Researcher: What is the starting design, and how does it sit? The target is a helix-turn-helix transcriptional regulator from Lactobacillales, possibly just one domain of it.

Target sequence: MYKYLTEVNFEKNSLEYKNILVKLGKNIKHHRIEQDYSLTDVSVMTDISTSYLSKLENGKAPKPSVYTFLKICIAIKMEPRLLFNKVNLFLL

Starting antibody Fv: VH: QVQLVESGAEVKKPGSSVKVSCKASGGTIRTFDISWVRQAPGQGPEWMGGIIALRGATKYAPKFQGRVTITADDFAGTVYMELSSLRSEDTAMYYCAKVDGSDNSVFRFVWGKGTTVTVSS VL: QSVLTQPPSVSAAPGQKVTISCSGSSSNIRDGYVSWYQQLPGTAPKLLIYDDDYRPSGIPDRFSGSKSGTSATLGITGLQTGDEADYYCGTSDVSLDELGVFGGGTKLTVL

This is the structural model for those sequences.
Amino acid sequence: MYKYLTEVNFEKNSLEYKNILVKLGKNIKHHRIEQDYSLTDVSVMTDISTSYLSKLENGKAPKPSVYTFLKICIAIKMEPRLLFNKVNLFLL
Amino acid sequence: QVQLVESGAEVKKPGSSVKVSCKASGGTIRTFDISWVRQAPGQGPEWMGGIIALRGATKYAPKFQGRVTITADDFAGTVYMELSSLRSEDTAMYYCAKVDGSDNSVFRFVWGKGTTVTVSS
Amino acid sequence: QSVLTQPPSVSAAPGQKVTISCSGSSSNIRDGYVSWYQQLPGTAPKLLIYDDDYRPSGIPDRFSGSKSGTSATLGITGLQTGDEADYYCGTSDVSLDELGVFGGGTKLTVL
Repeated sequence: MYKYLTEVNFEKNSLEYKNILVKLGKNIKHHRIEQDYSLTDVSVMTDISTSYLSKLENGKAPKPSVYTFLKICIAIKMEPRLLFNKVNLFLL
Repeated sequence: QVQLVESGAEVKKPGSSVKVSCKASGGTIRTFDISWVRQAPGQGPEWMGGIIALRGATKYAPKFQGRVTITADDFAGTVYMELSSLRSEDTAMYYCAKVDGSDNSVFRFVWGKGTTVTVSS
Repeated sequence: QSVLTQPPSVSAAPGQKVTISCSGSSSNIRDGYVSWYQQLPGTAPKLLIYDDDYRPSGIPDRFSGSKSGTSATLGITGLQTGDEADYYCGTSDVSLDELGVFGGGTKLTVL
């Protein structure tokens, strides 16, 4: 499956982008839960609302920033490279 | 992982009330959303209601609205569930559970040990 | 009746594979998030799978979860006699005033 690799169709609201946000969100969610942190714990540590954190973890947050992802990684002791675990932009 | 322990088993008469407590055996319960779930013999679990961490807001399943009250004592680190107007069909195991999913974004329950409430005349 | 439908029982021999189905609707299994629980006799339910297919630490990889449309499946391979238990699905539901719903359970017998 090379269709996505032959054209750069990376629109902000595209299915491809949304799928990537879902994967990033899952990596955060699963790491947070494995560390036994609640959304409330992370909210207190980052000053981000539990509602926004929940949306971000499920790929539904509007306009997530690298800064926001890094604040969360620091709070849950997650190496930033793990944020992109299983994310593949160049599917074959 | 924090273990949740409910108060001891109870035998109640129809028409009375029961109040069950839930506390952590270690760590804190305060930053977690806590739900109450019951399971009648031979049946699947049934969500009764829950309380949101720090904010204390409660939500109840429509079936139990008006009969169930969930409260927290932040000083004691304890969550309570009170079920009133007991009937024989309320005989069940009652569990508290640590929950991720109070905003419909994930469905994950980590269950306490459970306690039996028996309603008999 | 439970909102989520599971077969009442399944059975298979040790070492074999079994699947347990959970049927629901667009508002729960399709659009929500599925979890699976094992309940050994006389014990509280134990989380096996959440977020449709994710295994928490400590759950053997012979347990797997999947979903397609309005149906979810728990797979168990390499069956052991210690797997004999009741199994429940649960899911969030975007249309209800409740946190979510549980299935009625499936009894697994290892023969």

Modeller: All structures and binding outcomes here are computed predictions, not measurements. Numbering is sequential along each chain, with HC for heavy and LC for light. Residues without a chain label belong to the target.

The light chain lies against a target helix. LC Asp51 forms a salt bridge with Lys29 and a hydrogen bond with His30. LC Tyr50 rests against His30 and Ile33, LC Tyr54 against His30, and LC Ser57 hydrogen-bonds to Glu34. In the heavy chain, HC Asp100 pairs with Arg32 and HC Lys98 with Asp36 in the adjoining loop, while HC Thr31 reaches Ser38, Thr40 and Asp41.

Researcher: What happens with LC p.Asp51Arg, in CDR-L2?

Modeller: This mutant is far less likely to bind, by the model. The aspartate pairs with Lys29 and hydrogen-bonds to His30, whereas arginine yields no reliable placement of the antibody. Putting a positive charge beside a lysine plausibly turns attraction into repulsion. The starting design remains the parent sequence, the best so far and the basis for the next mutant.

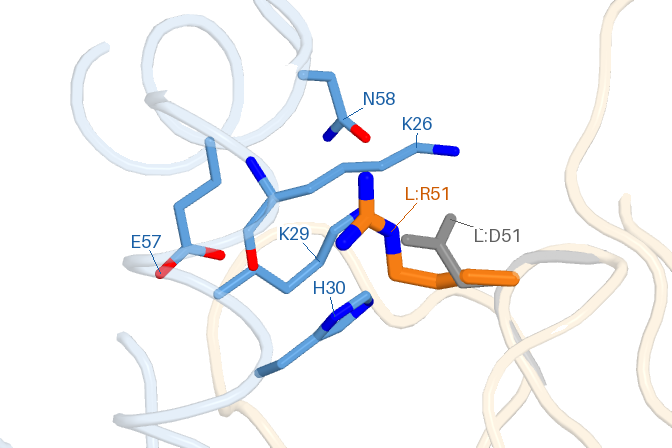
LC p.Asp51Arg overlaid on the earlier pose, with the old side chain gray, the new one orange, and target residues including Lys26, Lys29 and His30 blue. The close-ups each come from a single predicted structure, whose polar contacts are dashed; only those that persist from model to model count as bonds in the text.

Researcher: What about HC p.Arg55Tyr in CDR-H2 together with HC p.Arg108Ile in CDR-H3?

Modeller: The pair ranks higher, and both mutations enter the parent sequence. HC position 55 makes no consistent contact before or after, and HC position 108 gives up its contact with Ile33. The antibody settles differently: LC Tyr33 now meets Lys26 and LC Asp51 nestles against Lys29, while HC Thr31 loses its hold on Ser38, Thr40 and Asp41. Shedding positive charge may help near a lysine-rich helix, but neither mutation can be credited alone.

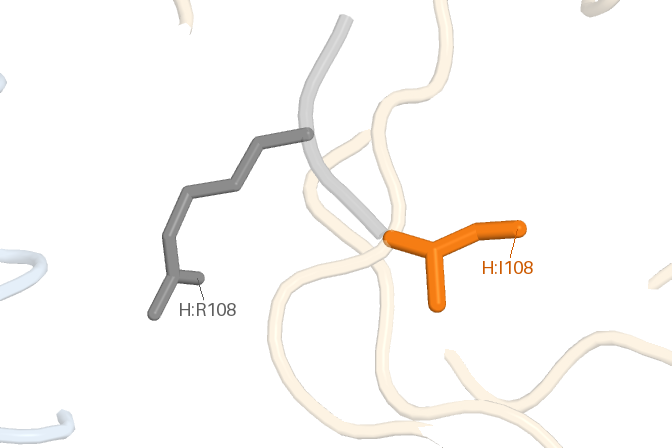
HC p.Arg108Ile, with the old binder overlaid on the new pose and no target residue near enough to draw.

Researcher: And HC p.Asp100Ile, in CDR-H3?

Modeller: Predicted binding is much weaker, so the parent sequence stays. Isoleucine keeps the contact with Ile33 and adds one with Asp36, but the salt bridge to Arg32 gives way to a backbone hydrogen bond. The antibody also moves, separating LC Tyr33 from Lys26. Extra nonpolar contact apparently cannot replace the charge pair.

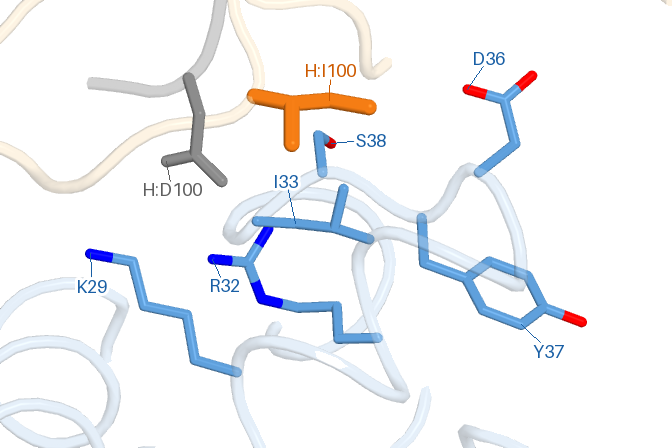
HC p.Asp100Ile with target Arg32, Ile33 and Asp36 among the residues shown.

Researcher: How does LC p.Tyr50Thr fare, in the framework just before CDR-L2?

Modeller: It ranks far lower and is dropped. Tyrosine spans His30 and Ile33, while the small threonine reaches only Ile33. As the complex rearranges, HC Lys98 switches its salt bridge from Asp36 to Asp41, and LC Tyr33 leaves Lys26. The broad ring seems to help seat the helix.

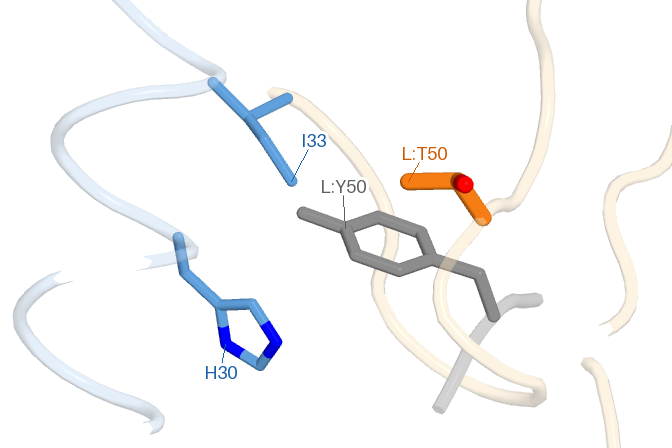
LC p.Tyr50Thr beside target His30 and Ile33.

Researcher: What does HC p.Phe32His do in CDR-H1?

Modeller: This mutant is predicted to bind more tightly and becomes the parent sequence. In the preceding design the phenylalanine simply leans on Thr40. Histidine lies against Ser38 and hydrogen-bonds to both the backbone and side chain of Asp36. A ring with polar nitrogens probably suits this polar loop better than a hydrocarbon ring does.

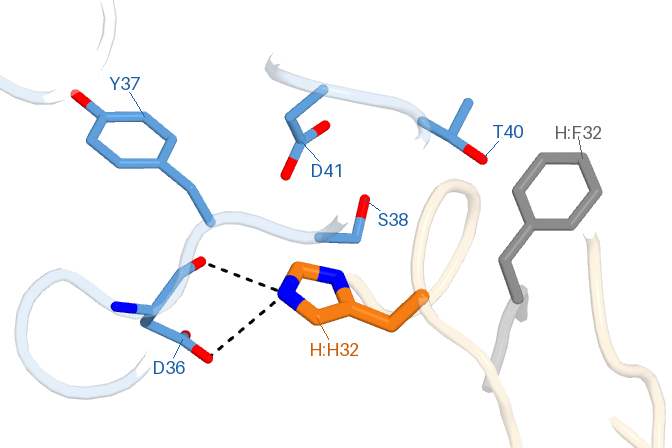
HC p.Phe32His with target Asp36, Ser38 and Thr40 among the residues shown.

Researcher: And HC p.Ser105Arg, in CDR-H3?

Modeller: Its rank is essentially unchanged. Neither the serine in this parent sequence nor the arginine engages the target consistently, so the added charge seems to find no partner. Serine stays.

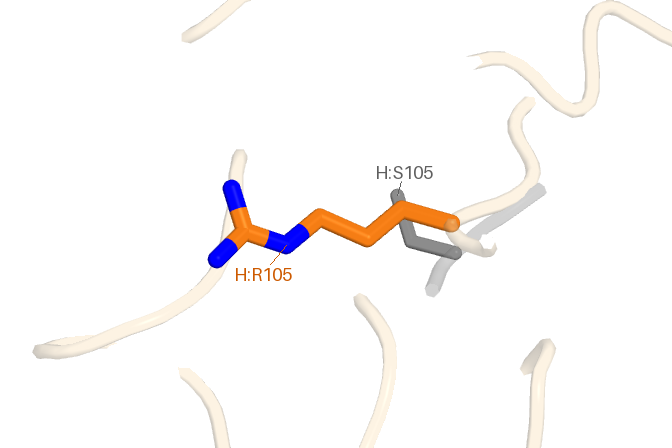
HC p.Ser105Arg, with no target residue near enough to draw.

Researcher: What comes of LC p.Asp51His?

Modeller: The model makes binding much less likely. By now the aspartate forms salt bridges with both Lys26 and Lys29. Histidine still touches Lys26 and hydrogen-bonds to His30, but being mostly neutral, it keeps neither bridge. New contacts from HC Ser102 to Lys29, Leu39 and Ser54 do not appear to compensate, and the mutation is discarded.

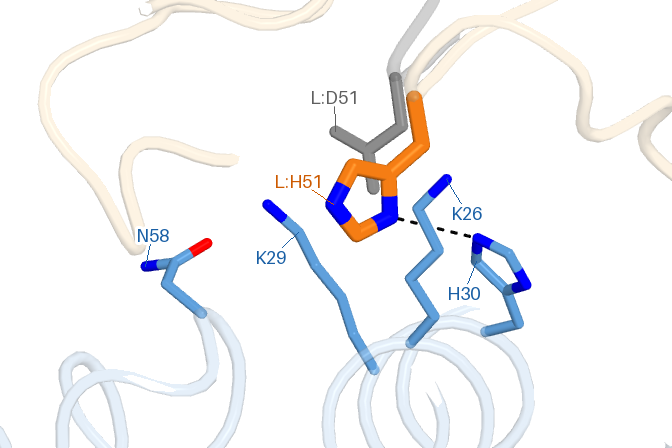
LC p.Asp51His among target Lys26, Lys29, His30 and Asn58.

Researcher: How about LC p.Tyr54Ser, also in CDR-L2?

Modeller: It ranks far below the parent sequence, which is kept. The tyrosine lies against His30, and with serine the model cannot settle on a trustworthy complex. There are no new contacts to interpret, but losing the ring's surface against His30 is a plausible cause.

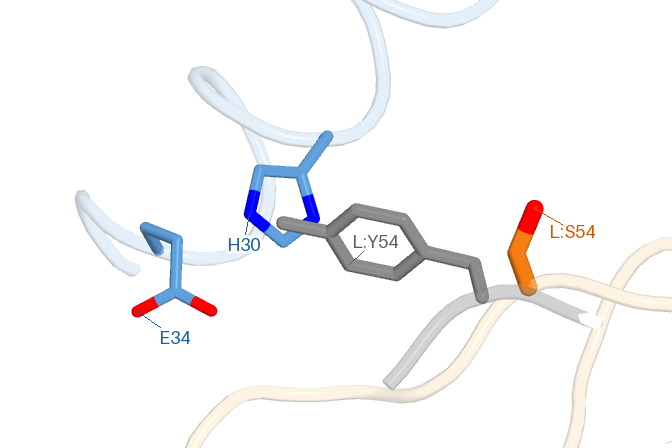
LC p.Tyr54Ser near target His30 and Glu34.

Researcher: What about LC p.Tyr50His?

Modeller: This mutant is predicted to bind much more weakly and is set aside. Histidine only grazes His30 and Ile33, where tyrosine sits snugly, and LC Asp51 loses its bridge to Lys26. A smaller, more polar ring seems unable to fill the space.

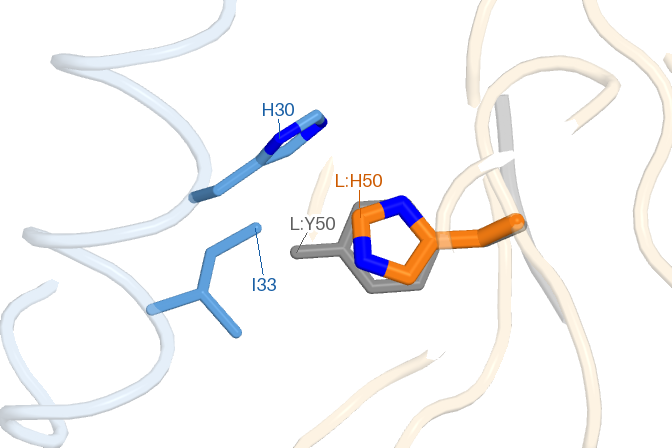
LC p.Tyr50His beside target His30 and Ile33.

Researcher: What happens when HC p.Asp103Gln in CDR-H3 is combined with LC p.Asp51Glu?

Modeller: Together they rank much lower, and neither is kept. HC Asp103 has a salt bridge to Lys60 in the parent sequence, while glutamine finds no lasting partner. LC Glu51 retains the links to Lys29 and His30 but loses Lys26, perhaps because its extra length misplaces the charge. Either loss, or both, could be responsible.

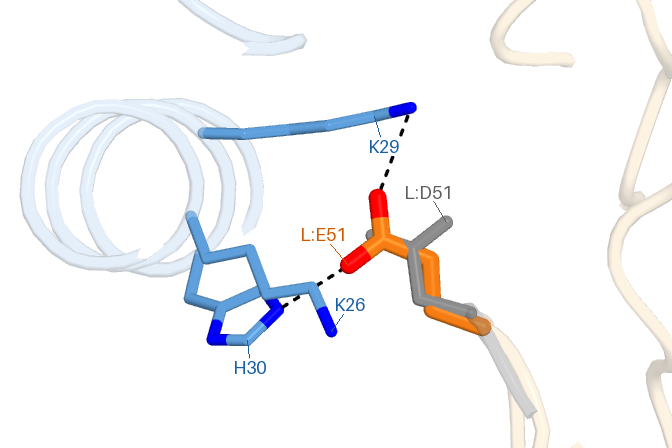
LC p.Asp51Glu with target Lys26, Lys29 and His30.

Researcher: And HC p.Gly101Arg, in CDR-H3?

Modeller: It is more likely to bind, by the model, and joins the parent sequence. Glycine makes no regular contact, and arginine merely brushes Leu39. Elsewhere, HC Tyr55 comes to rest on Thr40 while HC Leu54 leaves Ser54. These contacts do not clearly explain the gain, though replacing a flexible glycine might steady the loop.

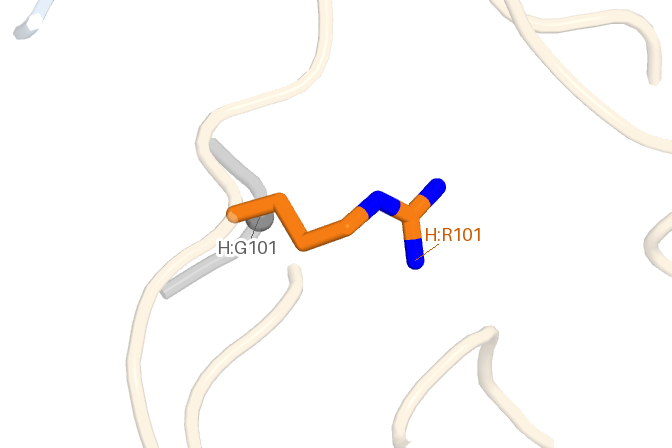
HC p.Gly101Arg, with no target residue near enough to draw.

Researcher: How does HC p.Val106Thr compare, further along that loop?

Modeller: Predicted binding hardly changes. Threonine adds a hydroxyl to a side chain of similar shape, and neither residue holds a contact with the target in this pose. Valine is retained.

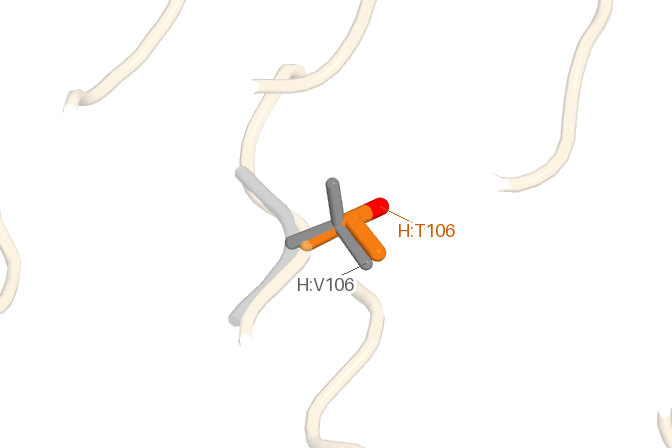
HC p.Val106Thr, with no target residue near enough to draw.

Researcher: What about HC p.Thr28Ser, in CDR-H1?

Modeller: It ranks about level with the parent sequence, which stays. Neither small hydroxyl side chain engages the target. Nearby HC His32 picks up a hydrogen bond to Asp36, without evident benefit.

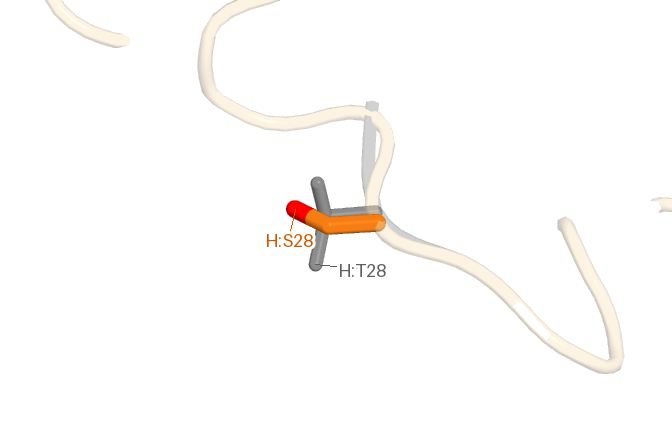
HC p.Thr28Ser, with no target residue near enough to draw.

Researcher: What does LC p.Tyr54Leu do?

Modeller: It ranks lower and is not carried forward. Leucine contacts Lys26 instead of His30, and LC Tyr50 comes away from His30 and Ile33. Salt bridges appear from HC Asp100 to Lys29 and from LC Asp53 to Lys26. Leucine costs less than serine did in an earlier parent sequence, suggesting that bulk helps, although the aromatic ring seems to fit best.

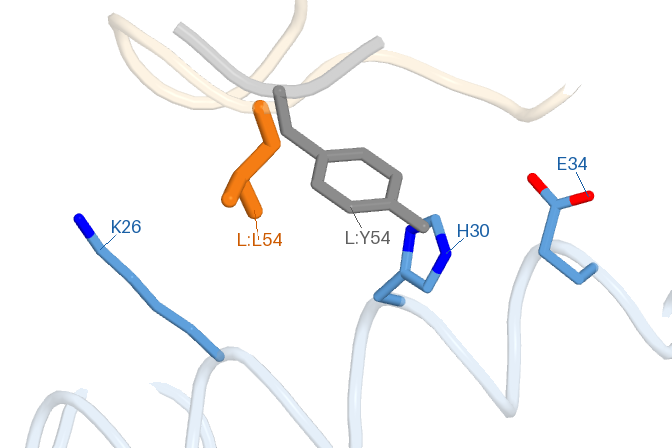
LC p.Tyr54Leu with target Lys26, His30 and Glu34.

Researcher: And LC p.Asp51Asn?

Modeller: Binding is predicted to be far weaker, so aspartate stays. Asparagine has nearly the same shape but no charge. A hydrogen bond to Lys29 replaces the bridges to both lysines and the bond to His30. LC Tyr50 now hydrogen-bonds to His30 and LC Tyr54 touches Lys26, seemingly to little avail. This is the clearest sign that the negative charge itself matters.

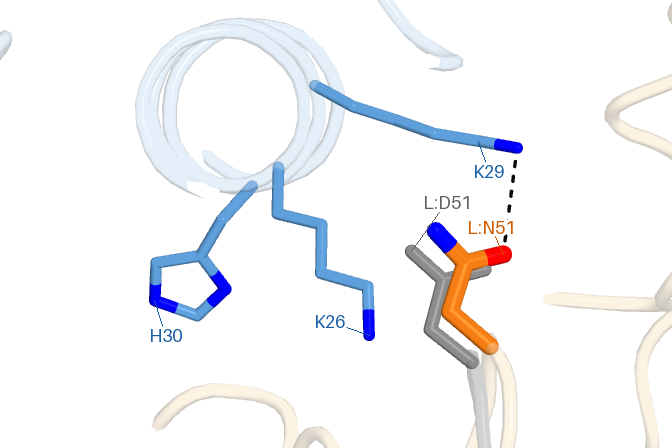
LC p.Asp51Asn with target Lys26, Lys29 and His30.

Researcher: How does HC p.Tyr55Glu fare?

Modeller: The ranking barely moves, and tyrosine is kept. Glutamate gives up the tyrosine's contact with Thr40 and makes no stable replacement, so that contact appears dispensable.

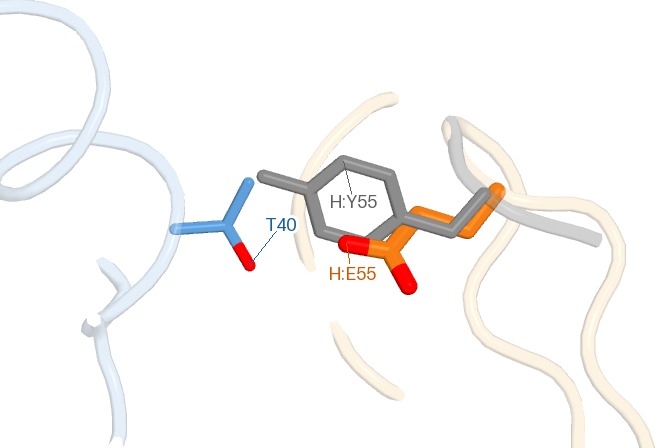
HC p.Tyr55Glu near target Thr40.

Researcher: What about LC p.Tyr50Glu?

Modeller: By the model, it is far less likely to bind, and the parent sequence stands. Glutamate touches His30 but loses Ile33, while HC Val2 gains a contact with Asp36. Like threonine and histidine, it fails to cover both of the tyrosine's partners, and a charge is probably a poor match for nonpolar Ile33.

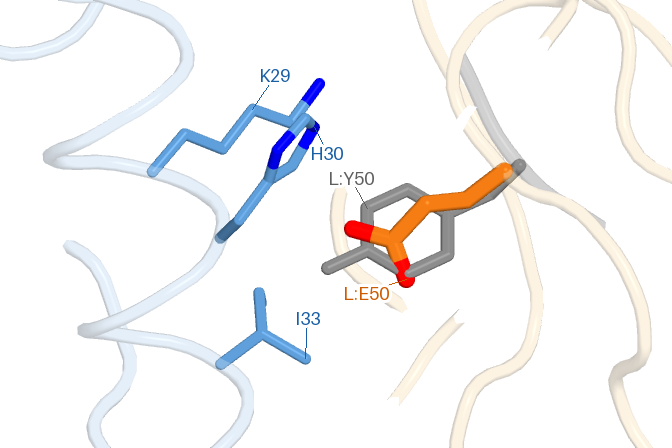
LC p.Tyr50Glu with target Lys29, His30 and Ile33.

Researcher: Which design comes out best overall?

Modeller: The one carrying HC p.Phe32His, p.Arg55Tyr, p.Gly101Arg and p.Arg108Ile, with the light chain unchanged. It ranks far above the start, and its interface is predicted with confidence.

Final sequence: VH: QVQLVESGAEVKKPGSSVKVSCKASGGTIRTHDISWVRQAPGQGPEWMGGIIALYGATKYAPKFQGRVTITADDFAGTVYMELSSLRSEDTAMYYCAKVDRSDNSVFIFVWGKGTTVTVSS VL: QSVLTQPPSVSAAPGQKVTISCSGSSSNIRDGYVSWYQQLPGTAPKLLIYDDDYRPSGIPDRFSGSKSGTSATLGITGLQTGDEADYYCGTSDVSLDELGVFGGGTKLTVL

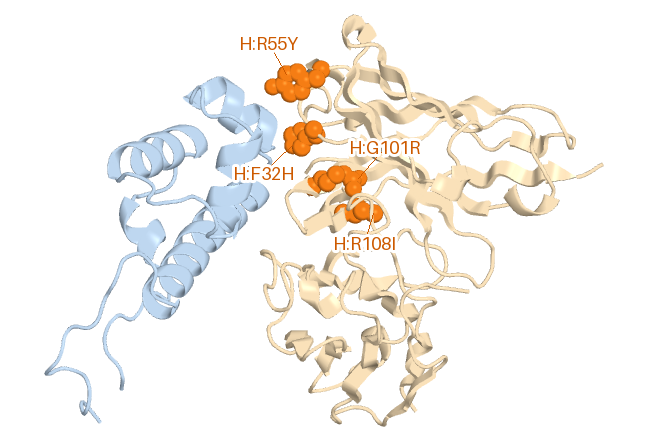
The whole final complex, with the target pale blue, the binder pale orange and the side chains that differ from the start as orange spheres.

Researcher: So what does this target want from a binder?

Modeller: The predictions favor a close match to the helix running from Lys26 to Glu34. Its lysines want a short, negatively charged side chain, supplied by LC Asp51, and Arg32 wants another, supplied by HC Asp100. His30 and Ile33 favor broad aromatic rings: LC Tyr50 covers both, and LC Tyr54 adds to His30. In the final model HC Phe107 and HC Phe109 also lie against Ile33, although neither is tested by mutation.

At the Asp36 loop, the predictions favor a hydrogen-bonding ring, HC His32, alongside the salt bridge from HC Lys98. Arginine is preferred to glycine at HC position 101, for reasons that remain unclear. HC positions 28, 55, 105 and 106 tolerate the substitutions tried.

What the predictions disfavor is neutralizing or reversing the charge at LC position 51, trading HC Asp100 for a nonpolar residue, and replacing LC Tyr50 or LC Tyr54 with smaller side chains, even when new contacts appear elsewhere.